# Side-chain replacements in a minibinder against bacterial lactoylglutathione lyase

An arginine on a helix of bacterial lactoylglutathione lyase stood out in the site studied here, meeting both acidic and aromatic side chains of a 91-residue helical minibinder. From there the site spread across a neighbouring helix and exposed loops to a strand.

Target sequence: MNSYVEHANITVTNLDNAILFLQTAMPEFVVRGKGYSDDHGWCHLGTNTSYIALQEVVINKAVERIPFRQLGVNHIGFVVTDAEKAASRLREAGYQEVSFDKTHPARKRAYFLDSDGNEWEFIEYLTDTIASRNDYLL

Starting binder sequence: MRKEISKEMEDFLKRYAAYIVLFLIGHINPEKKTKEFIKKRNELKEEFFDNYDEMLKKNGLDEDDEEDFKLFADIMDDAYDEVYKELKKEL

Folding the sequences together gives this model.
């Protein structure tokens, strides 16, 4: 087995709201592990081999998350079966759409902001050829 | 289809989809969050987490198996759309 990205860990202002955002796009992403301390909760969504770790934090000062304008994560992407459906669900829920890129013949990519301003990508691949999906130049 | 999912499992997943949609409704329309609404929503959440592992085992499903997870995901996707369509009319 080769090395791969198993999870990302991010902070959110409200655990239930972050879970709701992800489950609106991907209802199959159930909570697998969770815990609570006195002041904050955490959970894992996804599979044992690929998941998002959410950590709730209490913020005394509002700090806007502005992708591509701050050091750190710009967005986190998920492969989905139907990017149009994920986008439609998030749109109907009132989440802010950043873009929906359908220009590449092998994929569709929907970009949305959650309630904290974190950016999430939902990508559908239109080809079975894995090399076309993940073409890395070394 | 390689595996058939019991009606009991489908109904179980529909109840979890109802939790997701009720939480979404309360998020979009905070005035809907009466004590009764919140109680019903939370009961569905608790039912799911209390019984999920046993329901997988009873139905011979392994969420870490690629084929089983795909079947699970298809059922959840359909359940979400069905429940959303029904509950959206009450918004």
């Amino acid at each position: 087995m080769n090395s791969y990205v198993e999870h990302a860990n991010i902070t959110v202002t409200n655990l239930d709201n972050a879970i709701l955002f992800l489950q609106t796009a991907m209802p199959e992403f159930v909570v697998r592990g969770k815990g609570y301390s006195d002041d904050h909760g955490w959970c894992h969504l996804g599979t044992n081999t690929s998941y998002i770790a959410l950590q709730e934090v209490v913020i005394n000062k509002a700090v806007e998350r502005i992708p591509f304008r701050q050091l750190g994560v710009n967005h986190i992407g998920f492969v989905v079966t139907d990017a149009e459906k994920a986008a439609s669900r998030l749109r109907e829920a009132g989440y802010q759409e950043v873009s929906f890129d359908k220009t590449h013949p092998a994929r569709k990519r929907a970009y949305f902001l959650d309630s904290d301003g974190n950016e999430w990508e939902f990508i559908e691949y239109l080809t079975d050829t894995i090399a076309s999906r993940n073409d890395y130049l070394l | 289809m390689r595996k058939e999912i019991s009606k009991e499992m489908e109904d179980f997943l529909k109840r979890y989809a109802a939790y997701i949609v009720l939480f979404l409704i309360g998020h979009i329309n905070p005035e809907k969050k009466t004590k009764e609404f919140i109680k019903k929503r939370n009961e569905l959440k608790e039912e799911f987490f209390d019984n999920y592992d046993e329901m997988l085992k009873k139905n011979g499903l392994d969420e870490d198996d690629e084929e089983d997870f795909k079947l699970f995901a298809d059922i959840m996707d359909d359940a979400y759309d069905e429940v959303y369509k029904e509950l959206k009319k009450e918004l």

All structures and effects described here were computed, and none was measured experimentally. Each mutant was made from, and compared with, the best design at that point, termed the incumbent.

## Helices 1 and 2

Mutant 1 carried Y16L, replacing a tyrosine that hydrogen-bonded to target Q23. Predicted affinity for the target worsened. The leucine found no lasting partner, and binder E63 and D64 lost, respectively, their packing and salt bridge with target R32. The tyrosine's reach and hydroxyl group probably helped to position the binder.

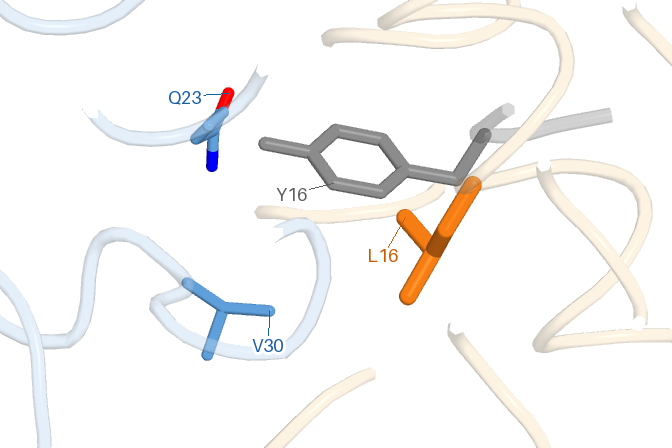
Y16L near target Q23 and V30, with the old side chain in gray, the new one in orange and target residues in blue. Dashes in these pictures mark polar contacts in a single prediction; the text goes by what most predictions agree on, which may be fewer bonds.

Mutant 2 carried I28Q, at an isoleucine that rested against target A93. In the model, the binder ended up binding worse. The glutamine hydrogen-bonded to the backbone of target E92, but this apparently did not repay the loss of nonpolar packing on the alanine.

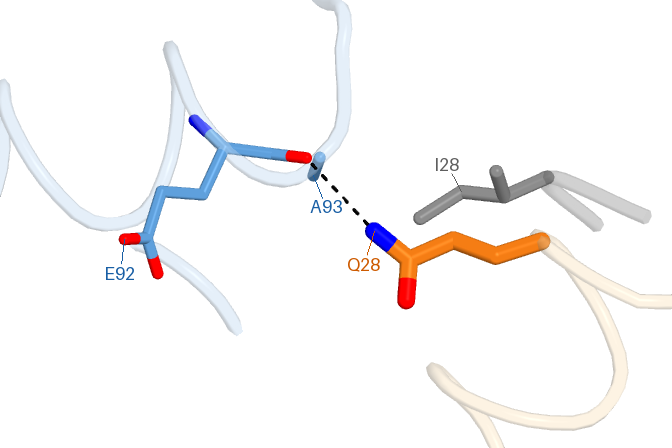
I28Q beside target E92 and A93.

Mutant 3 combined H27Y and F49M, where the histidine had touched target L20 and the phenylalanine target V31. This form was predicted to grip the target more tightly and became the incumbent. The tyrosine lay against target N17, L20 and Y95, whereas the methionine only grazed V31. Broader coverage by the larger ring was a plausible cause, although neither replacement was tested alone.

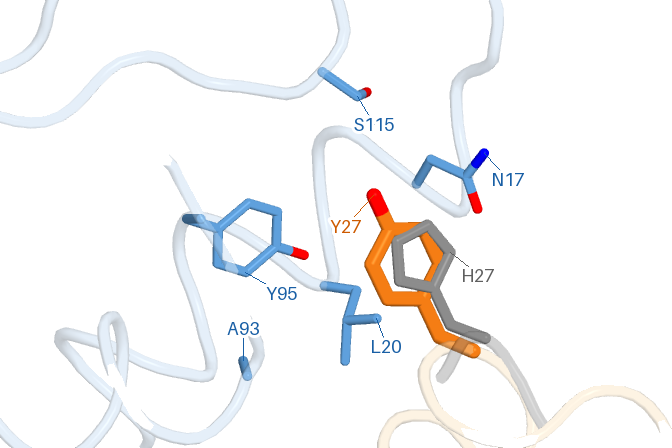
H27Y among target N17, L20, A93, Y95 and S115.

## Contacts around the target's basic residues

Mutant 4 carried D77S, removing an aspartate that formed salt bridges with target K85 and R89. Computed affinity increased relative to the incumbent, and the replacement was carried forward. The serine kept a backbone hydrogen bond with R89 and also hydrogen-bonded to it through the side chain. With binder D78 and D81 nearby, a small neutral residue may have eased the crowding of negative charge while still engaging the arginine.

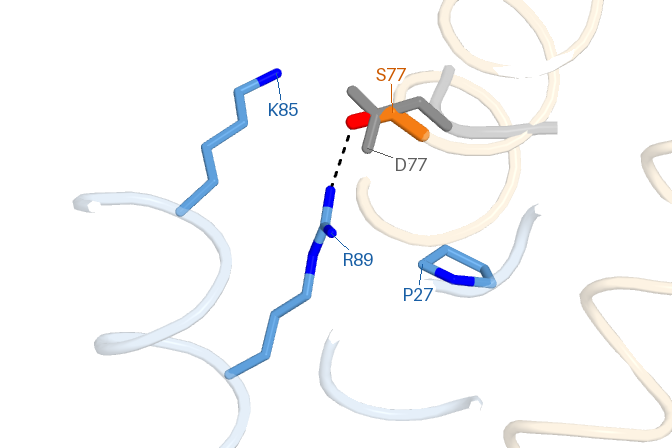
D77S with target P27, K85 and R89.

Mutant 5 carried E63G, at a loop glutamate paired with target R32. Predicted affinity worsened. The glycine made a backbone hydrogen bond with target N48, while binder D64 lost its bond to the N48 backbone and binder Y52 left target V30. Either the missing salt bridge or glycine's flexibility could have been responsible, and this mutant alone did not distinguish them.

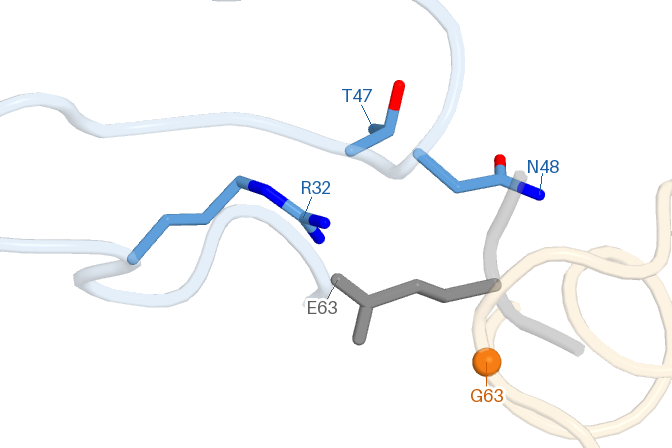
E63G near target R32, T47 and N48.

Mutant 6 carried Y52F, taking the hydroxyl from a ring that sat on target V30. The binder was expected to bind about as well as before, so the incumbent stayed. The phenylalanine still covered V30 and also reached target R32, suggesting that the hydroxyl had contributed little.

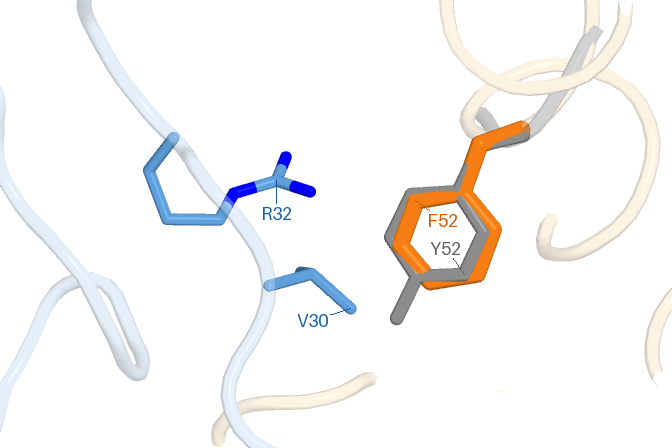
Y52F beside target V30 and R32.

Mutant 7 carried D81W, at an aspartate salt-bridged to target K85 and R89. The modelled grip on the target was about as tight as before, and the replacement was not retained. The tryptophan spread over target S88, R89 and E92, so new packing may have offset the lost charge pairing, or that pairing may have been worth little.

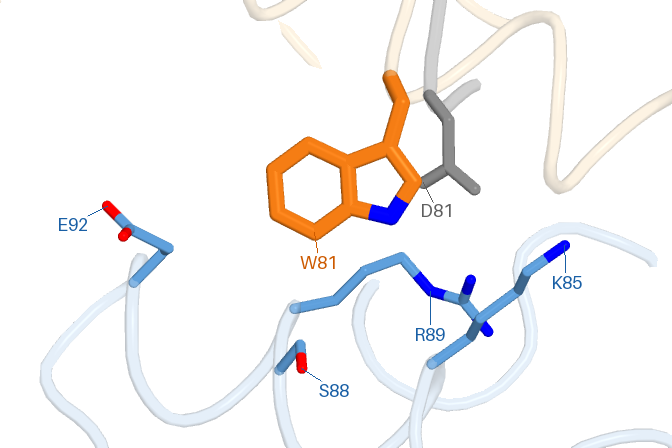
D81W with target K85, S88, R89 and E92.

Mutant 8 carried D78N, neutralizing another partner of target K85. Computed affinity was maintained, and the incumbent was unchanged. The asparagine made only slight contact with the lysine. The salt bridge had probably added little, as is common where water competes for surface charges.

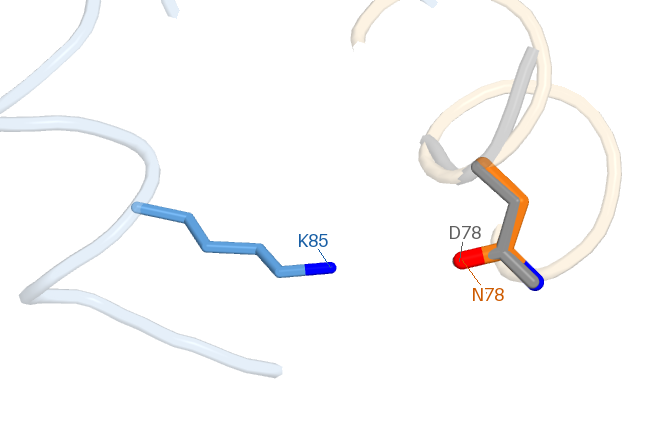
D78N near target K85.

## Helix 1 against target L20

Mutant 9 carried F23N, replacing a phenylalanine that leaned on target D16 and L20. Predicted affinity improved, and this mutant became the incumbent. The asparagine scarcely reached L20 and no new contact appeared, so the contacts did not explain the gain. Possibly a bulky nonpolar ring had been poorly suited to the surroundings of the target's aspartate.

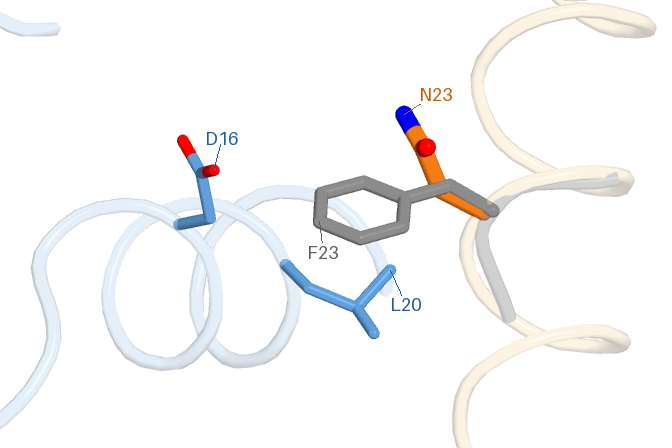
F23N beside target D16 and L20.

Mutant 10 carried L24F, at a leucine seated against target L20 and A93. The binder ended up binding far worse in the prediction. The phenylalanine kept only A93, while binder I28 lost that alanine and binder D64 lost its hydrogen bonds to target N48. The ring was probably too large for the space and shifted the binder as a whole.

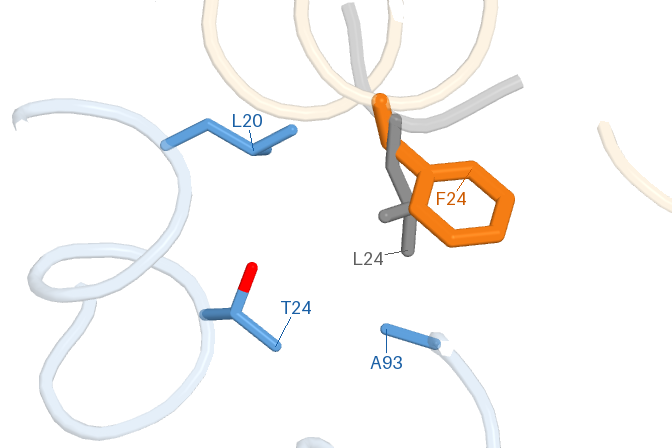
L24F among target L20, T24 and A93.

## The binder loop at target N48

Mutant 11 carried D64N, at an aspartate that lay against target N48 and hydrogen-bonded to its backbone and side chain. This form was predicted to hold the target about as tightly and was not adopted. The asparagine preserved the packing and the backbone bond, implying that a negative charge was dispensable here.

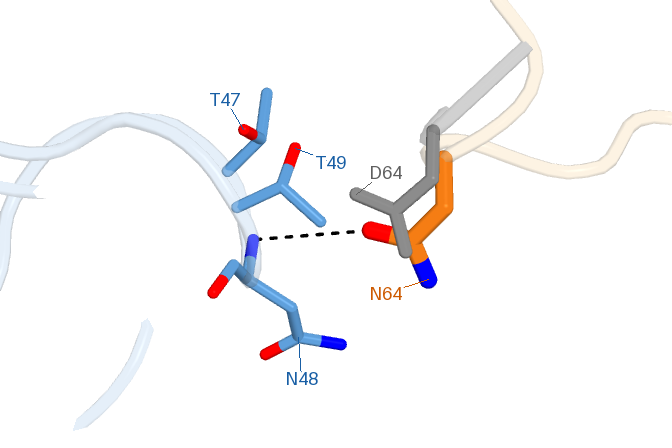
D64N with target T47, N48 and T49.

Mutant 12 combined D64L and A73D, altering the same partner of target N48 and an alanine that touched target E28. Relative to the incumbent, computed affinity fell sharply. The leucine had no stable contact, binder E63 lost its salt bridge to target R32, and the new aspartate lay against E28. Lost hydrogen bonds and repulsion between carboxylates were both plausible causes, which this pairing could not separate.

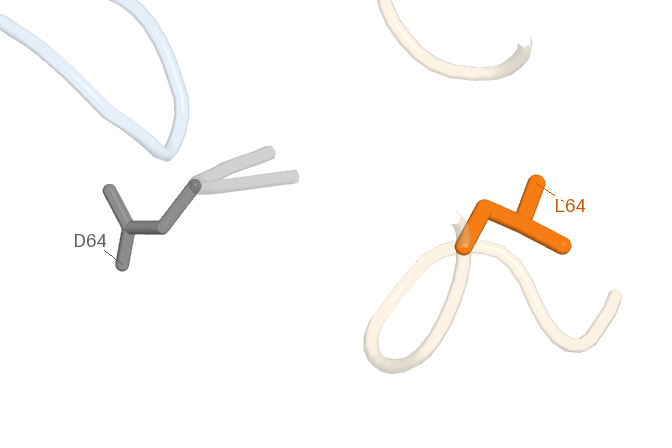
D64L, with the old binder laid onto the new pose and no target residue near enough to be drawn.

## The helical face across target L20 to V30

Mutant 13 combined F48L and D81I, where the phenylalanine had covered target V30 and the aspartate had paired with target K85 and R89. Predicted affinity worsened. Neither new side chain kept a steady hold on the target, binder F72 lost V30, and binder Y16 lost its bond to target Q23. The earlier tolerance at binder position 81 cast suspicion on F48L, but that replacement was never isolated.

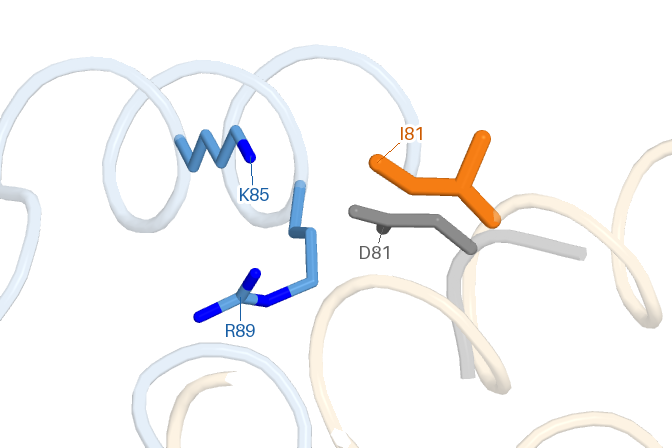
D81I near target K85 and R89.

Mutant 14 combined I20N and F72Y. The isoleucine had packed against target Q23 and P27, and the phenylalanine against target E28 and V30. With both replacements, the binder was expected to bind worse. The asparagine merely brushed target L20, Q23 and P27, while the tyrosine hydrogen-bonded to the E28 backbone and gave up V30. Added polarity seemed to have cost nonpolar packing, though the share of each replacement was unknown.

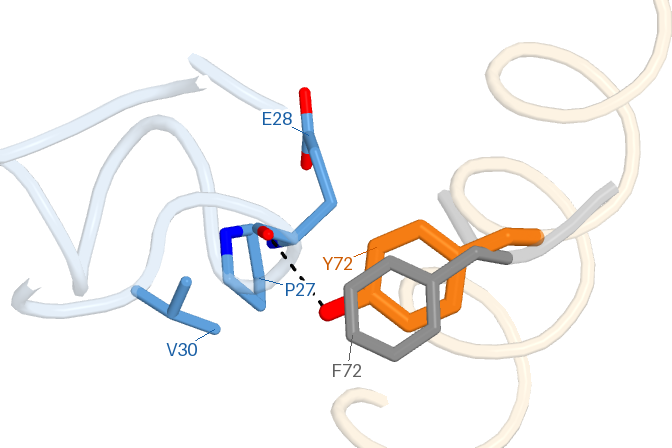
F72Y with target P27, E28 and V30.

Mutant 15 carried L24H, again at the leucine touching target L20 and A93. This form gripped the target less tightly in the model. The histidine kept L20 and hydrogen-bonded to target T24, but both it and binder I28 lost A93, and binder Y27 parted from target Y95. Together with L24F, this suggested that a flat ring fitted the position less well than a branched aliphatic chain.

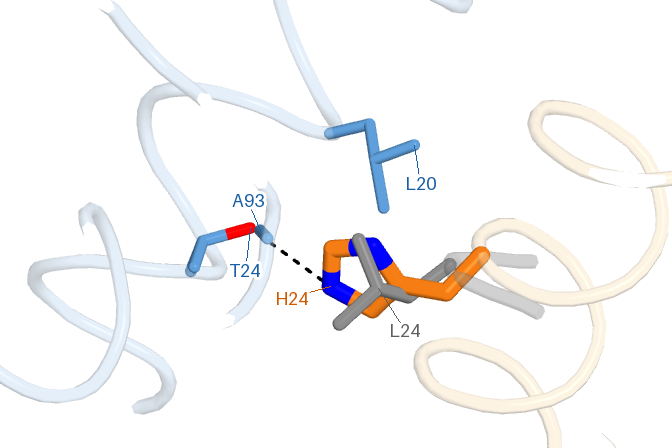
L24H among target L20, T24 and A93.

## The binder loop and helices 1 to 3

Mutant 16 carried E63P, at the glutamate salt-bridged to target R32. Computed affinity was maintained, and the incumbent stayed. The proline had only a glancing contact with target T47, so the salt bridge appeared dispensable. The earlier loss with glycine was therefore more likely due to a loosened loop, which the rigid proline would have avoided.

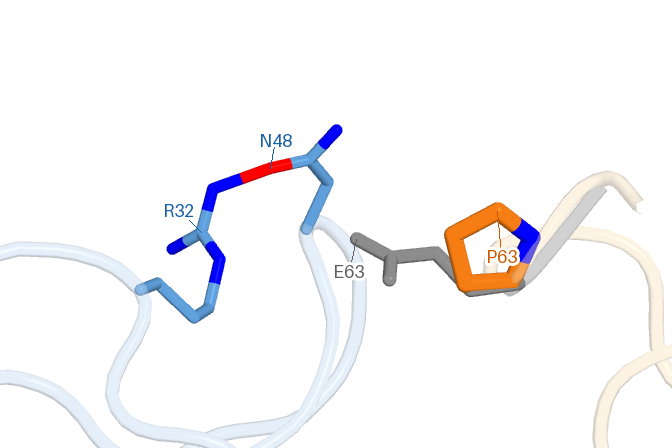
E63P near target R32 and N48.

Mutant 17 combined I20H and Y52F, changing the isoleucine on target Q23 and P27 and the tyrosine on target V30. Predicted affinity worsened greatly. The histidine touched and hydrogen-bonded to Q23 but lost P27, and the phenylalanine hardly reached V30. Because Y52F alone had been neutral in an earlier incumbent, I20H was the likelier cause, although a joint effect remained possible. Both polar replacements at binder position 20 had come with weaker packing on the target's proline.

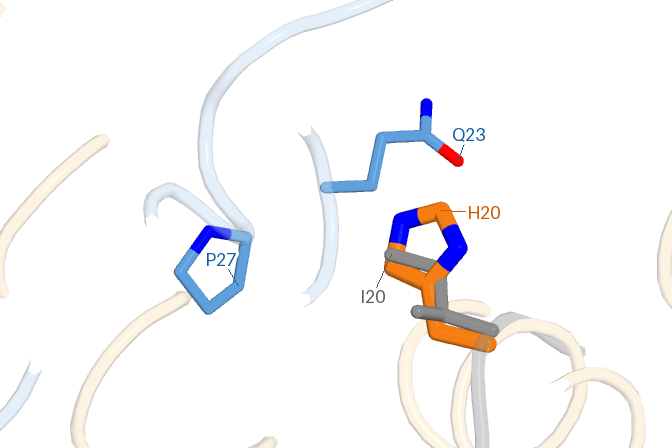
I20H beside target Q23 and P27.

Mutant 18 carried D81T, at the aspartate paired with target K85 and R89. The modelled binder ended up binding about as well as before, and the replacement was not kept. The threonine made no persistent contact with the target. Since tryptophan had also been tolerated, the salt bridges at this position probably contributed little overall.

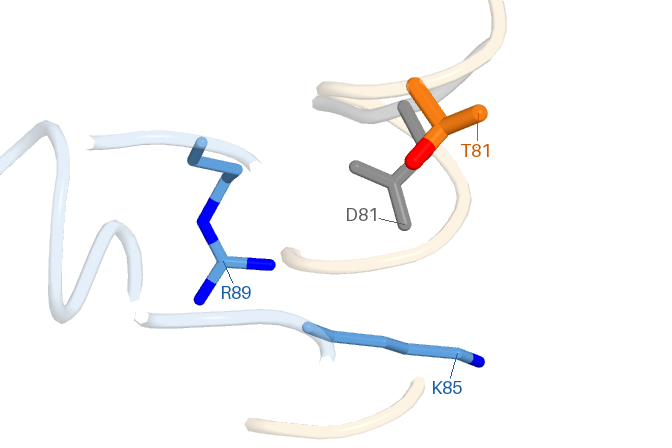
D81T with target K85 and R89.

Mutant 19 carried D64L alone, replacing the aspartate hydrogen-bonded to target N48. This form was predicted to grip the target far less tightly. The leucine only skimmed N48, while binder E63 lost its salt bridge to target R32 and binder F69 lost target F29. D64L thus sufficed for a large loss without A73D, whose own effect remained unknown. The contrast with asparagine suggested that hydrogen bonding at this position anchored the loop.

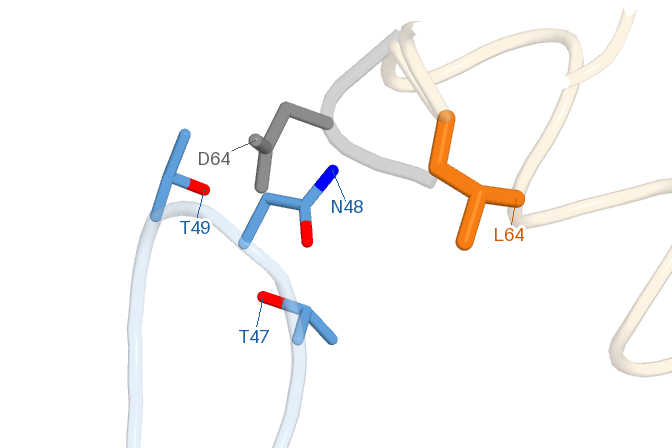
D64L near target T47, N48 and T49.

## The interface as a whole

The best design overall was mutant 9, which carried F23N, H27Y, F49M and D77S. It was predicted to bind far better than the starting design, and its interface was modelled with confidence.

Final binder sequence: MRKEISKEMEDFLKRYAAYIVLNLIGYINPEKKTKEFIKKRNELKEEFMDNYDEMLKKNGLDEDDEEDFKLFADIMSDAYDEVYKELKKEL

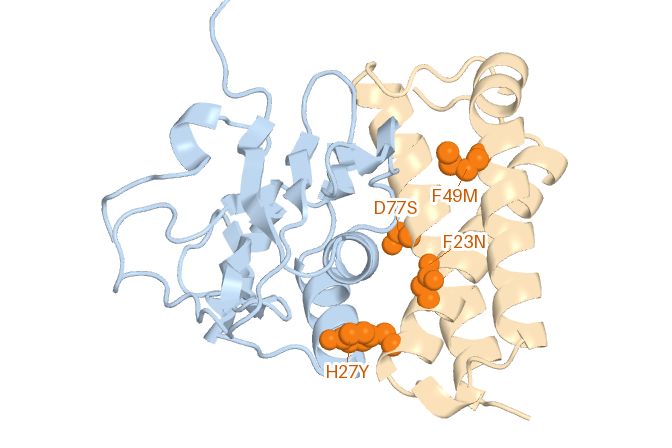
The final complex, with the target in pale blue, the binder in pale orange and the side chains that differ from the start as orange spheres.

The predictions favored aliphatic packing from binder helix 1, with I20 on target Q23 and P27, L24 on target L20 and A93, and I28 on target A93. Around these they favored a tyrosine at binder position 16 to reach target Q23, and asparagine over phenylalanine at position 23. Binder Y27, spanning target N17, L20 and Y95, was favored in company with F49M. Phenylalanines at binder positions 48 and 72 appeared to suit target V30, though that evidence came only from double mutants.

Among the polar contacts, the predictions favored aspartate or asparagine at binder position 64 to hydrogen-bond with target N48, and serine over aspartate at position 77 against target R89. Salt bridges from binder positions 63, 78 and 81 could each be given up at little predicted cost. The changes to avoid, on this evidence, were rings at binder position 24, leucine at 16 or 64, glycine at 63, and polar side chains at 28 and probably 20, where a new hydrogen bond did not make up for lost nonpolar packing.